Q: What is the target, and where does the binder sit on it?

A: It is a lipoprotein from an unclassified Streptomyces, possibly just one domain of it. The site is a stretch of beta strands and neighbouring loops, with aromatic, aliphatic and charged side chains. The structures and binding changes described here come from computation, and none has been checked by measurement.

Q: Here is the target sequence: MNRHTRTGSLAATGAVTLLLTLTTACGVAHKGDVQPDAVEKQAHTFTTQTLDALRSTIGAPTTTTYENKWTKCATETPGQHRFEYVYAVTIPVPTSKAKPALAAARADFTRRGYTLAYVPNPSSGAGATPPKTKWIINLNVRTTSFLLYVDSDCVFTRHDPKTTS

And here is the starting design, a 79-residue minibinder: DFEDVVARLEEELEERGFPLARAVVREDDDGELVILEFVDPETGTRVEFFFDLNGDDPRIVNAFFDTPEETEWFRAVLR

In silico complex, binder last:
Amino acid sequence: MNRHTRTGSLAATGAVTLLLTLTTACGVAHKGDVQPDAVEKQAHTFTTQTLDALRSTIGAPTTTTYENKWTKCATETPGQHRFEYVYAVTIPVPTSKAKPALAAARADFTRRGYTLAYVPNPSSGAGATPPKTKWIINLNVRTTSFLLYVDSDCVFTRHDPKTTS
Amino acid sequence: DFEDVVARLEEELEERGFPLARAVVREDDDGELVILEFVDPETGTRVEFFFDLNGDDPRIVNAFFDTPEETEWFRAVLR
């Protein structure tokens, strides 16, 4: 006869197994998995830090969100949560201020100990990666603006991020 | 010319163990931004290229490399 197979059997075995299972279950969480909100906060912090570094050159112009998106990354095991977060803003920058603004950004990256990106033409942009991370902070020079693009790389998250496009 | 540059990057990077993992294309009022991400699947090492296709002559804006040796090699390839 089928009975409460989960309740009856698990309750009896669960008294002893519950103690062992509780200790084992408490250890199952993946230590490296991150909260999506923490990744978002970090990206916004890099954005704010860079904007602050530009302030003496361009002030605090109103920015426009260019990208705010989670994208699924490839995984080897189905059911893993692996995603990449991008936060990007467009910053109004007069053409005459582009060169000193890039210099200010590079000085800030250097002061923070970040690894500078290779930029074939230094007037086209600047970029950096904080040490021991895979974050990319990239400035592209456009006609009358910068694009500030912050990318987390693929990270394992504790759950799926709330939005996808 | 842009397609030729991308084809050369794909070929050279794949030969070195960095197959193309992701391409992002974004059009906006300032033109077209193309981001190519190449990843060594064994180490997770990433090489990303940002292209600004605003106007007639596309340019590589930034390239992110994990090591100085990769930087010098890619400078030679991009010439």

What does the first step, Phe50→Asp in the binder's third strand, do?

A: Phe50 rests against the target's Ile136, Asn138 and Tyr149. With Asp, the design is predicted to bind worse, so Phe stays. Asp hydrogen-bonds to Asn138 and Tyr149, but that probably does not repay the cost of partly burying a charge.

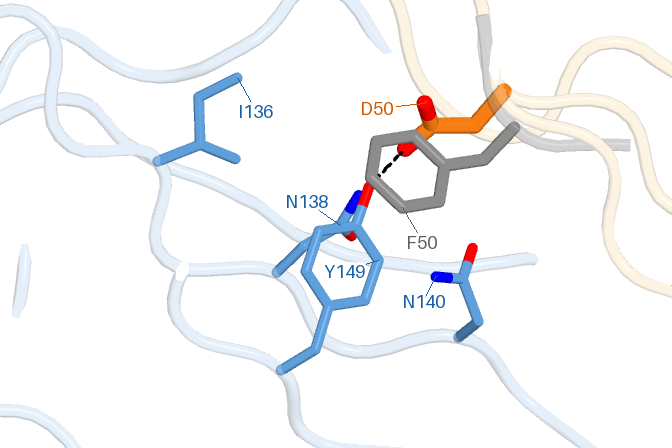
Phe50→Asp beside target Ile136, Asn138, Asn140 and Tyr149, with the old side chain gray, the new one orange and target residues blue. Only one of the repeated predictions is pictured each time, with dashes for its possible hydrogen bonds; the text counts only contacts that most of the models share.

Q: What about Arg22→Glu, in the first strand?

A: Arg22 forms salt bridges with the target's Glu84 and Asp151. The variant is predicted to bind far worse and is dropped. No reliable bound arrangement emerges, plausibly because attraction to those acids turns into repulsion.

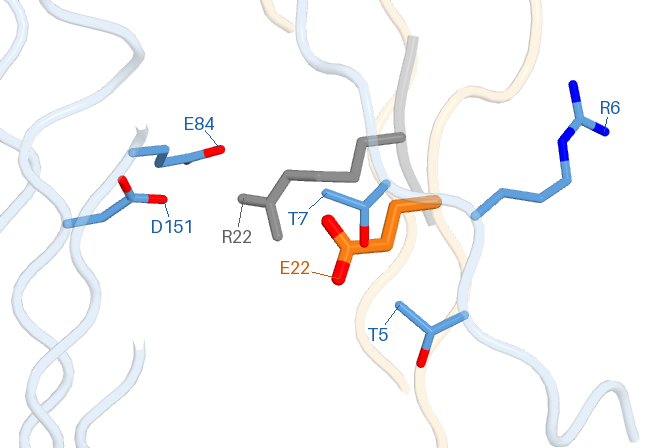
Arg22→Glu, shown with target residues including Glu84 and Asp151.

Q: And Glu48→Arg, in the third strand?

A: Glu48 lies against target Ile136, close to the like charges of Glu84 and Asp151. This design is predicted to bind far better and becomes the best design so far. Arg48 keeps the Ile136 contact, pairs with Asp151 and hydrogen-bonds to the backbone of target Lys134. Replacing repulsion with a salt bridge likely explains the gain.

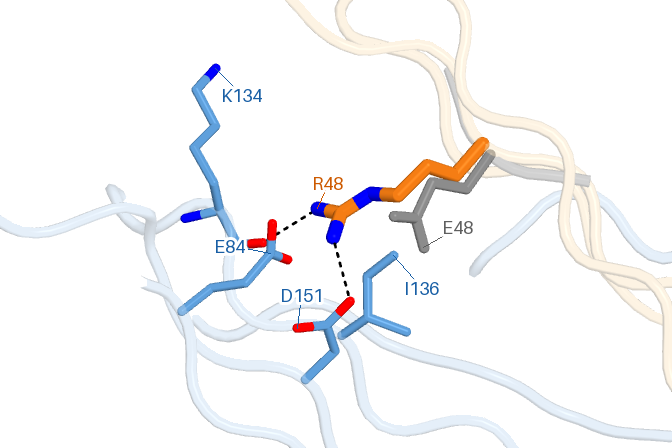
Glu48→Arg with target Glu84, Lys134, Ile136 and Asp151.

Q: With Arg48 in place, how does Arg22→Val fare?

A: Arg22 now pairs with target Glu84, touches Ala74 and hydrogen-bonds to the Lys72 backbone. With Val, the design is predicted to bind far worse, so Arg remains. Val makes no lasting contact. Since a neutral residue also does badly, Arg's reach and positive charge seem valuable in themselves.

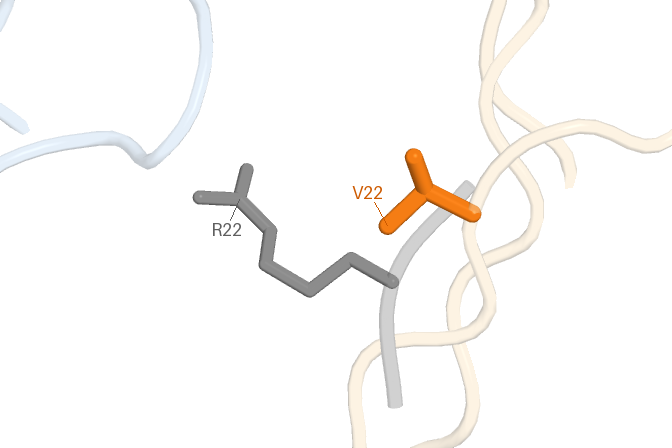
Arg22→Val, with the old binder laid onto the new pose.

Q: The next step combines Asp28→Val, Glu37→Leu and Asp66→Gln. What happens?

A: Asp28 touches and hydrogen-bonds to target Tyr66 and pairs with Arg142. Glu37 sits near target Glu84, and the binder's Asp66 pairs with target Lys134. The combination is predicted to bind worse and is set aside. Val28 lies against Tyr66 and Leu147, with a backbone hydrogen bond to Arg142, while Leu37 and Gln66 hold no contact. The lost salt bridges may outweigh the relieved repulsion, but no single substitution can be blamed.

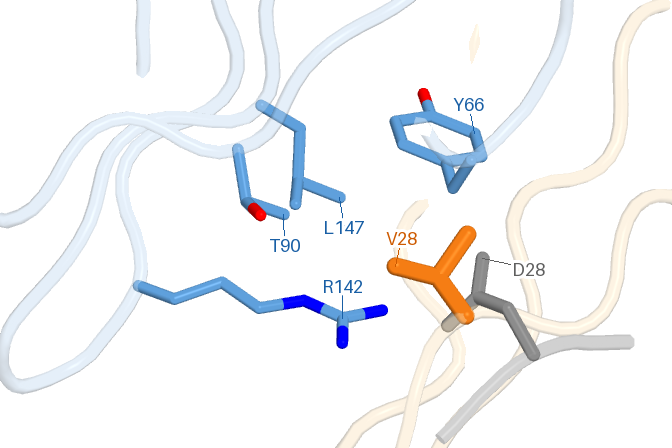
Asp28→Val with target Tyr66, Arg142 and Leu147, the old binder laid onto the new pose.

Q: What of Asp52→Trp, Asn54→Gln and Val61→Tyr together?

A: On the target, Asp52 hydrogen-bonds to Asn140 and pairs with Arg142, Asn54 grazes Val141 and Arg142, and Val61 touches Asn140. This variant is predicted to bind worse and is not kept. Trp52 leans on Arg142, Gln54 brushes Thr143, and Tyr61 touches Ser124 and Asn140 while hydrogen-bonding to the Val141 backbone. Losing an acid beside Arg142 is a possible cause, though it is not tested alone.

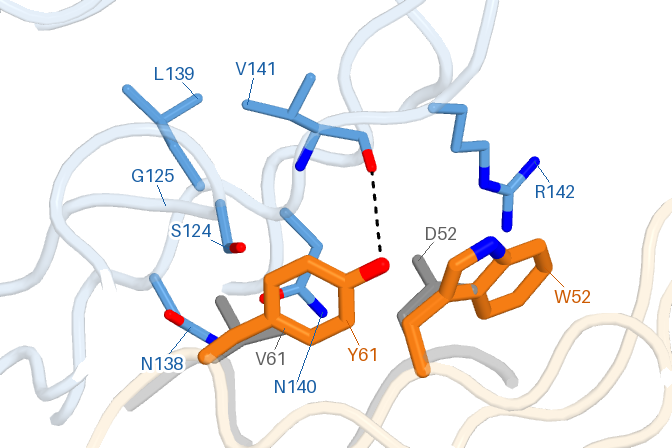
Val61→Tyr and Asp52→Trp with target Ser124, Asn140, Val141 and Arg142.

Q: How about Phe50→Gln?

A: Phe50 still covers target Ile136, Asn138 and Tyr149. The Gln variant is predicted to bind about as well, and Phe is retained. Gln hydrogen-bonds to Asn140 and Tyr149, apparently making up for the ring. That suggests Asp's earlier trouble was its charge or shorter reach.

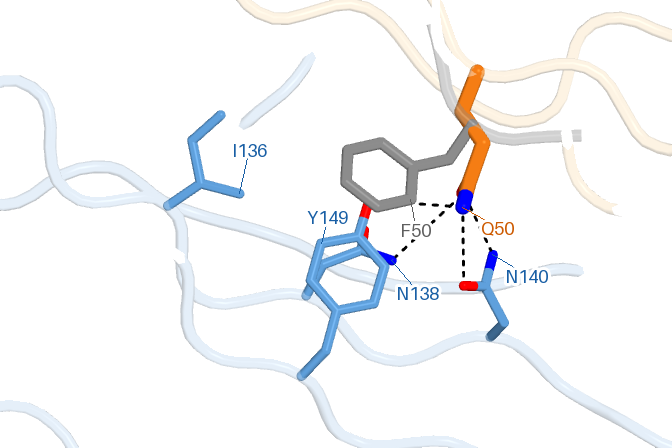
Phe50→Gln with target Ile136, Asn138, Asn140 and Tyr149.

Q: What does Asp28→Glu do?

A: Asp28, in the first strand, links target Tyr66 and Arg142. With Glu, the design is predicted to bind far worse, so Asp stays. Glu keeps the Tyr66 hydrogen bond and touches both residues, but the Arg142 salt bridge is gone. The extra methylene may misplace the carboxylate, although the contacts only partly explain so large a drop.

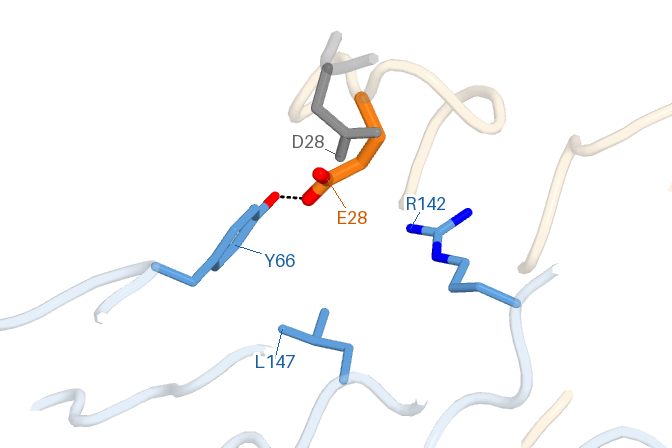
Asp28→Glu with target Tyr66, Arg142 and Leu147.

Q: And the step with Arg46→Tyr, Arg48→Asp and Ala63→Gly?

A: Arg46 pairs with target Glu84, and Arg48 engages Asp151, Ile136 and Lys134. Ala63 touches target Tyr118, and their backbones share a hydrogen bond. The result is predicted to bind far worse and is discarded. It has no dependable docked position. Removing positive charge and adding an acid at the acidic patch is the likely cause, though Gly could also loosen its strand.

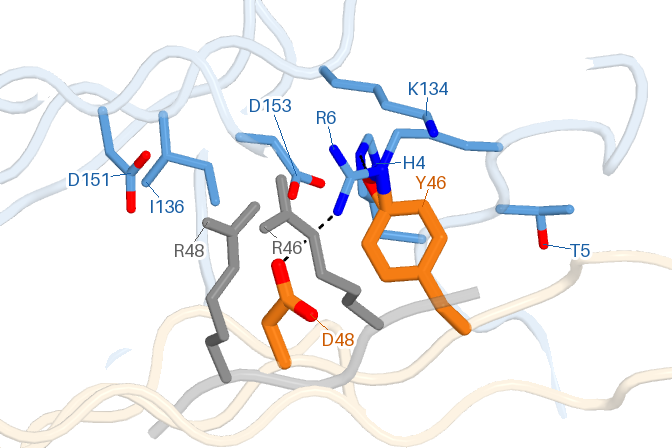
Arg46→Tyr and Arg48→Asp with target residues including Lys134, Ile136, Asp151 and Asp153.

Q: What happens with Ala63→Val?

A: Ala63, in the fourth strand, meets target Tyr118 through both backbone and side chain. The Val design is predicted to bind better and becomes the best design so far. Both contacts persist, and the binder's Phe64 now reaches target Ile137, although its Asp66 loses the Lys134 salt bridge. Val favors strands and offers more nonpolar surface, which may steady this edge.

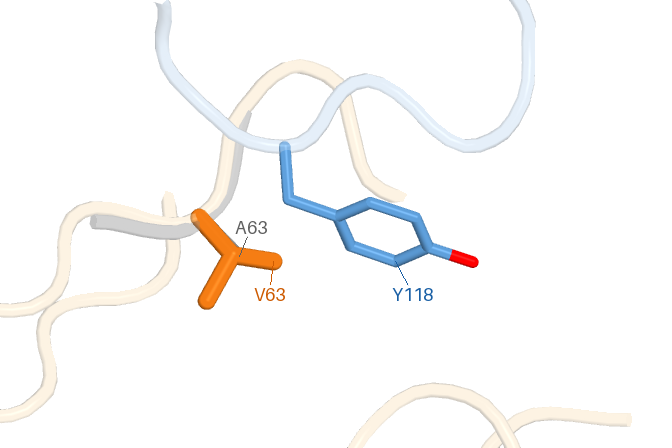
Ala63→Val beside target Tyr118.

Q: Building on that, what about Arg26→Leu, Glu32→Ile and Thr71→Arg?

A: Arg26 lies on target Tyr66 and pairs with Glu67, while the binder's Glu32 and Thr71 have no stable contact. Together, the substitutions are predicted to bind better, and all are carried forward. Leu26 nestles against Tyr66 and Tyr149, Arg71 hydrogen-bonds to the backbone of target Leu116, and Ile32 makes no lasting contact. The binder's Asp30 also gains hydrogen bonds to target Thr143. Nonpolar packing and the added bonds may both help, but the credit cannot be divided.

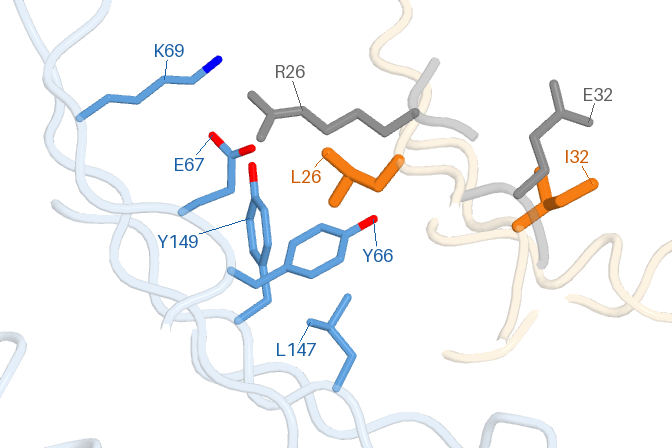
Arg26→Leu and Glu32→Ile with target Tyr66, Glu67, Leu147 and Tyr149.

Q: What does Glu70→Tyr do, in the second helix?

A: Glu70 has no regular partner on the target. The variant is predicted to bind much as before and is not adopted. Tyr finds no partner either, which probably explains the indifference.

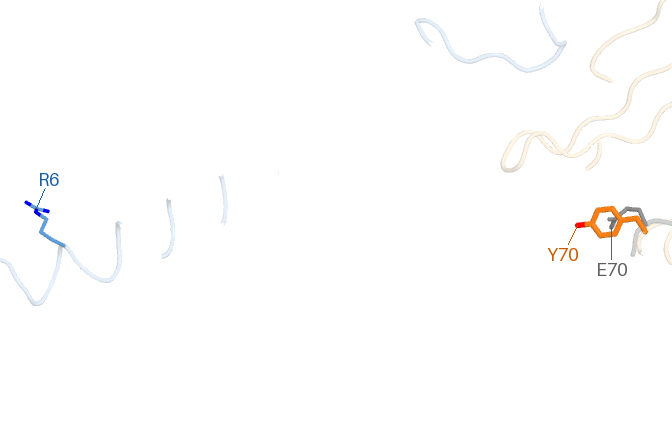
Glu70→Tyr, shown with target Arg6.

Q: And its neighbour, Glu69→Gln?

A: Glu69 also lacks a steady contact. Predicted binding is essentially unchanged, so Glu stays. Gln does not engage the target, and charge here appears to matter little.

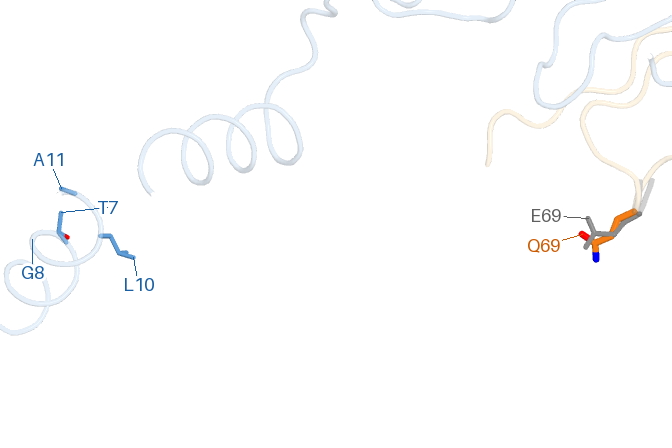
Glu69→Gln, shown with target Thr7, Gly8, Leu10 and Ala11.

Q: How does Phe64→Ser fare?

A: Phe64, in the fourth strand, sits among target Ala117, Gly127, Ala128, Ile136, Ile137 and Asn138. With Ser, the design is predicted to bind far worse, and Phe is kept. Ser touches Ile136 and hydrogen-bonds to Asn138, but presumably leaves most of this largely nonpolar pocket empty.

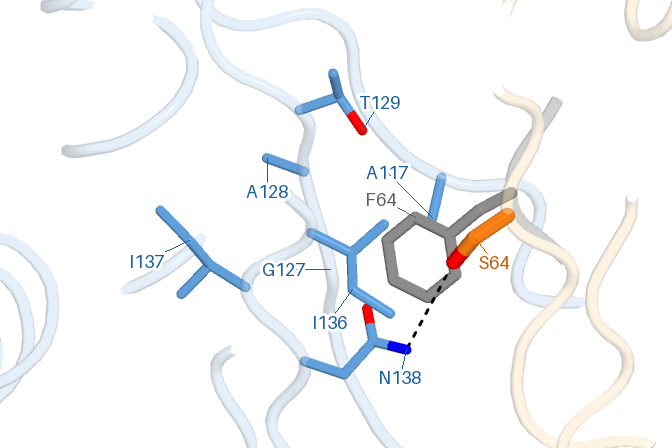
Phe64→Ser with target Ala117, Gly127, Ala128, Ile136, Ile137 and Asn138.

Q: What about Thr43→Val, Phe64→Trp and Phe65→Leu?

A: Thr43 has no steady contact, Phe64 fills that pocket, and Phe65 just brushes target Tyr118. This combination is predicted to bind far worse and is left behind. Trp reaches the same pocket residues, while Val43 and Leu65 hold no contact. Elsewhere, the binder's Phe50 loses target Ile136, and Arg22 and Arg48 lose their hydrogen bonds to the target backbone. The larger ring may shift the binder, but the other substitutions could contribute.

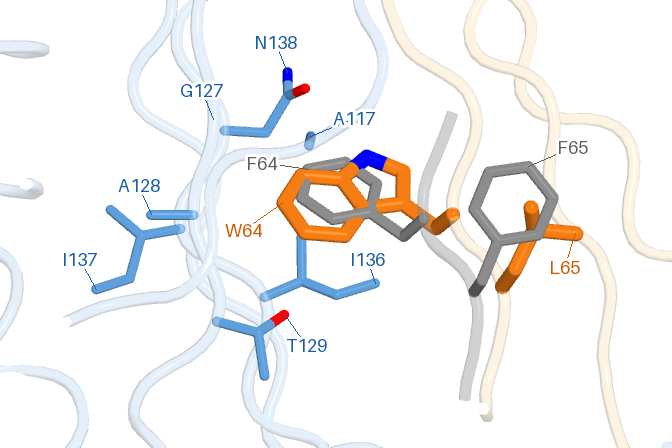
Phe64→Trp and Phe65→Leu with target Ala117, Gly127, Ala128, Ile136, Ile137 and Asn138.

Q: What does Leu26→Ile change?

A: Leu26 rests on target Tyr66 and Tyr149. The Ile design is predicted to bind about equally well, so Leu stays. Ile keeps those contacts and adds Leu147, suggesting that either branched shape suits this patch.

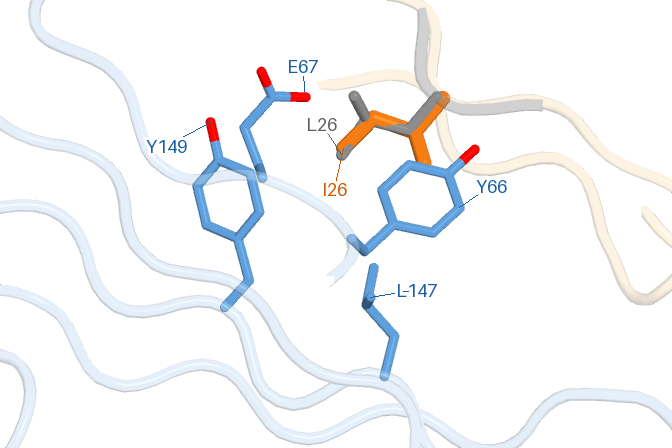
Leu26→Ile with target Tyr66, Glu67, Leu147 and Tyr149.

Q: And Ala21→Asn, Arg71→Leu and Leu78→Val?

A: On the target, Ala21 grazes Ala74, Arg71 hydrogen-bonds to the Leu116 backbone, and Leu78 lies against Tyr118. The variant is predicted to bind worse and is not kept. Asn21 has no lasting contact, Leu71 settles on Tyr118, and Val78 only skims it. The binder's Arg22 also loses its hold on target Lys72 and Ala74. Lost hydrogen bonds and thinner packing may both count, but their effects are not separated.

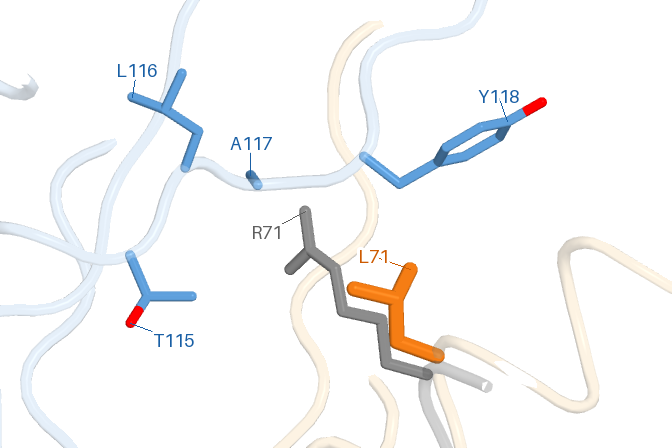
Arg71→Leu with target Thr115, Leu116, Ala117 and Tyr118.

Q: Which design comes out best overall?

A: The one carrying Arg26→Leu, Glu32→Ile, Glu48→Arg, Ala63→Val and Thr71→Arg. It is predicted to bind far better than the starting design, and its modelled interface is a confident one.

Its sequence is: DFEDVVARLEEELEERGFPLARAVVLEDDDGILVILEFVDPETGTRVRFFFDLNGDDPRIVNVFFDTPEEREWFRAVLR

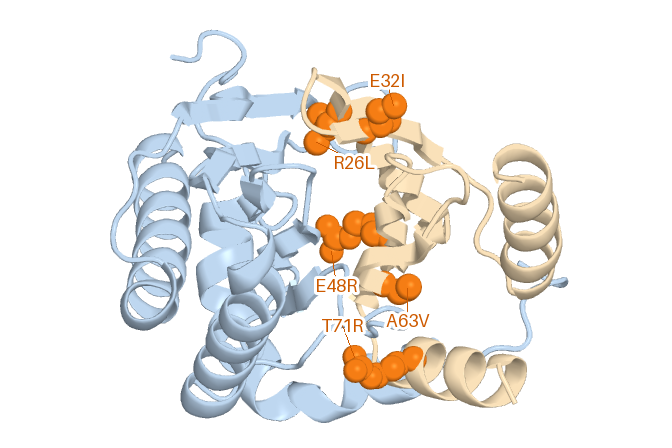
The final complex, with the target pale blue, the binder pale orange and side chains that differ from the start as orange spheres.

Q: So what does this target want from a binder?

A: The predictions favor positive charge facing the target's Glu84 and Asp151, especially Arg at binder positions 22 and 48, with Arg46 alongside. They favor Phe64 in the pocket by target Ala117 and Ile136, Val63 against target Tyr118, and the short acid Asp28 beside target Arg142. Binder position 50 accepts Phe or Gln, and position 26 accepts Leu or Ile against the target's tyrosines. Arg71 and Leu78 contribute contacts, though neither is tested alone, while substitutions at 69 and 70 make little difference.

The predictions argue against acids at binder positions 22, 48 and 50, shortening Arg22, lengthening Asp28 and shrinking Phe64. Trp at 64 is also suspect, though it appears only in combination.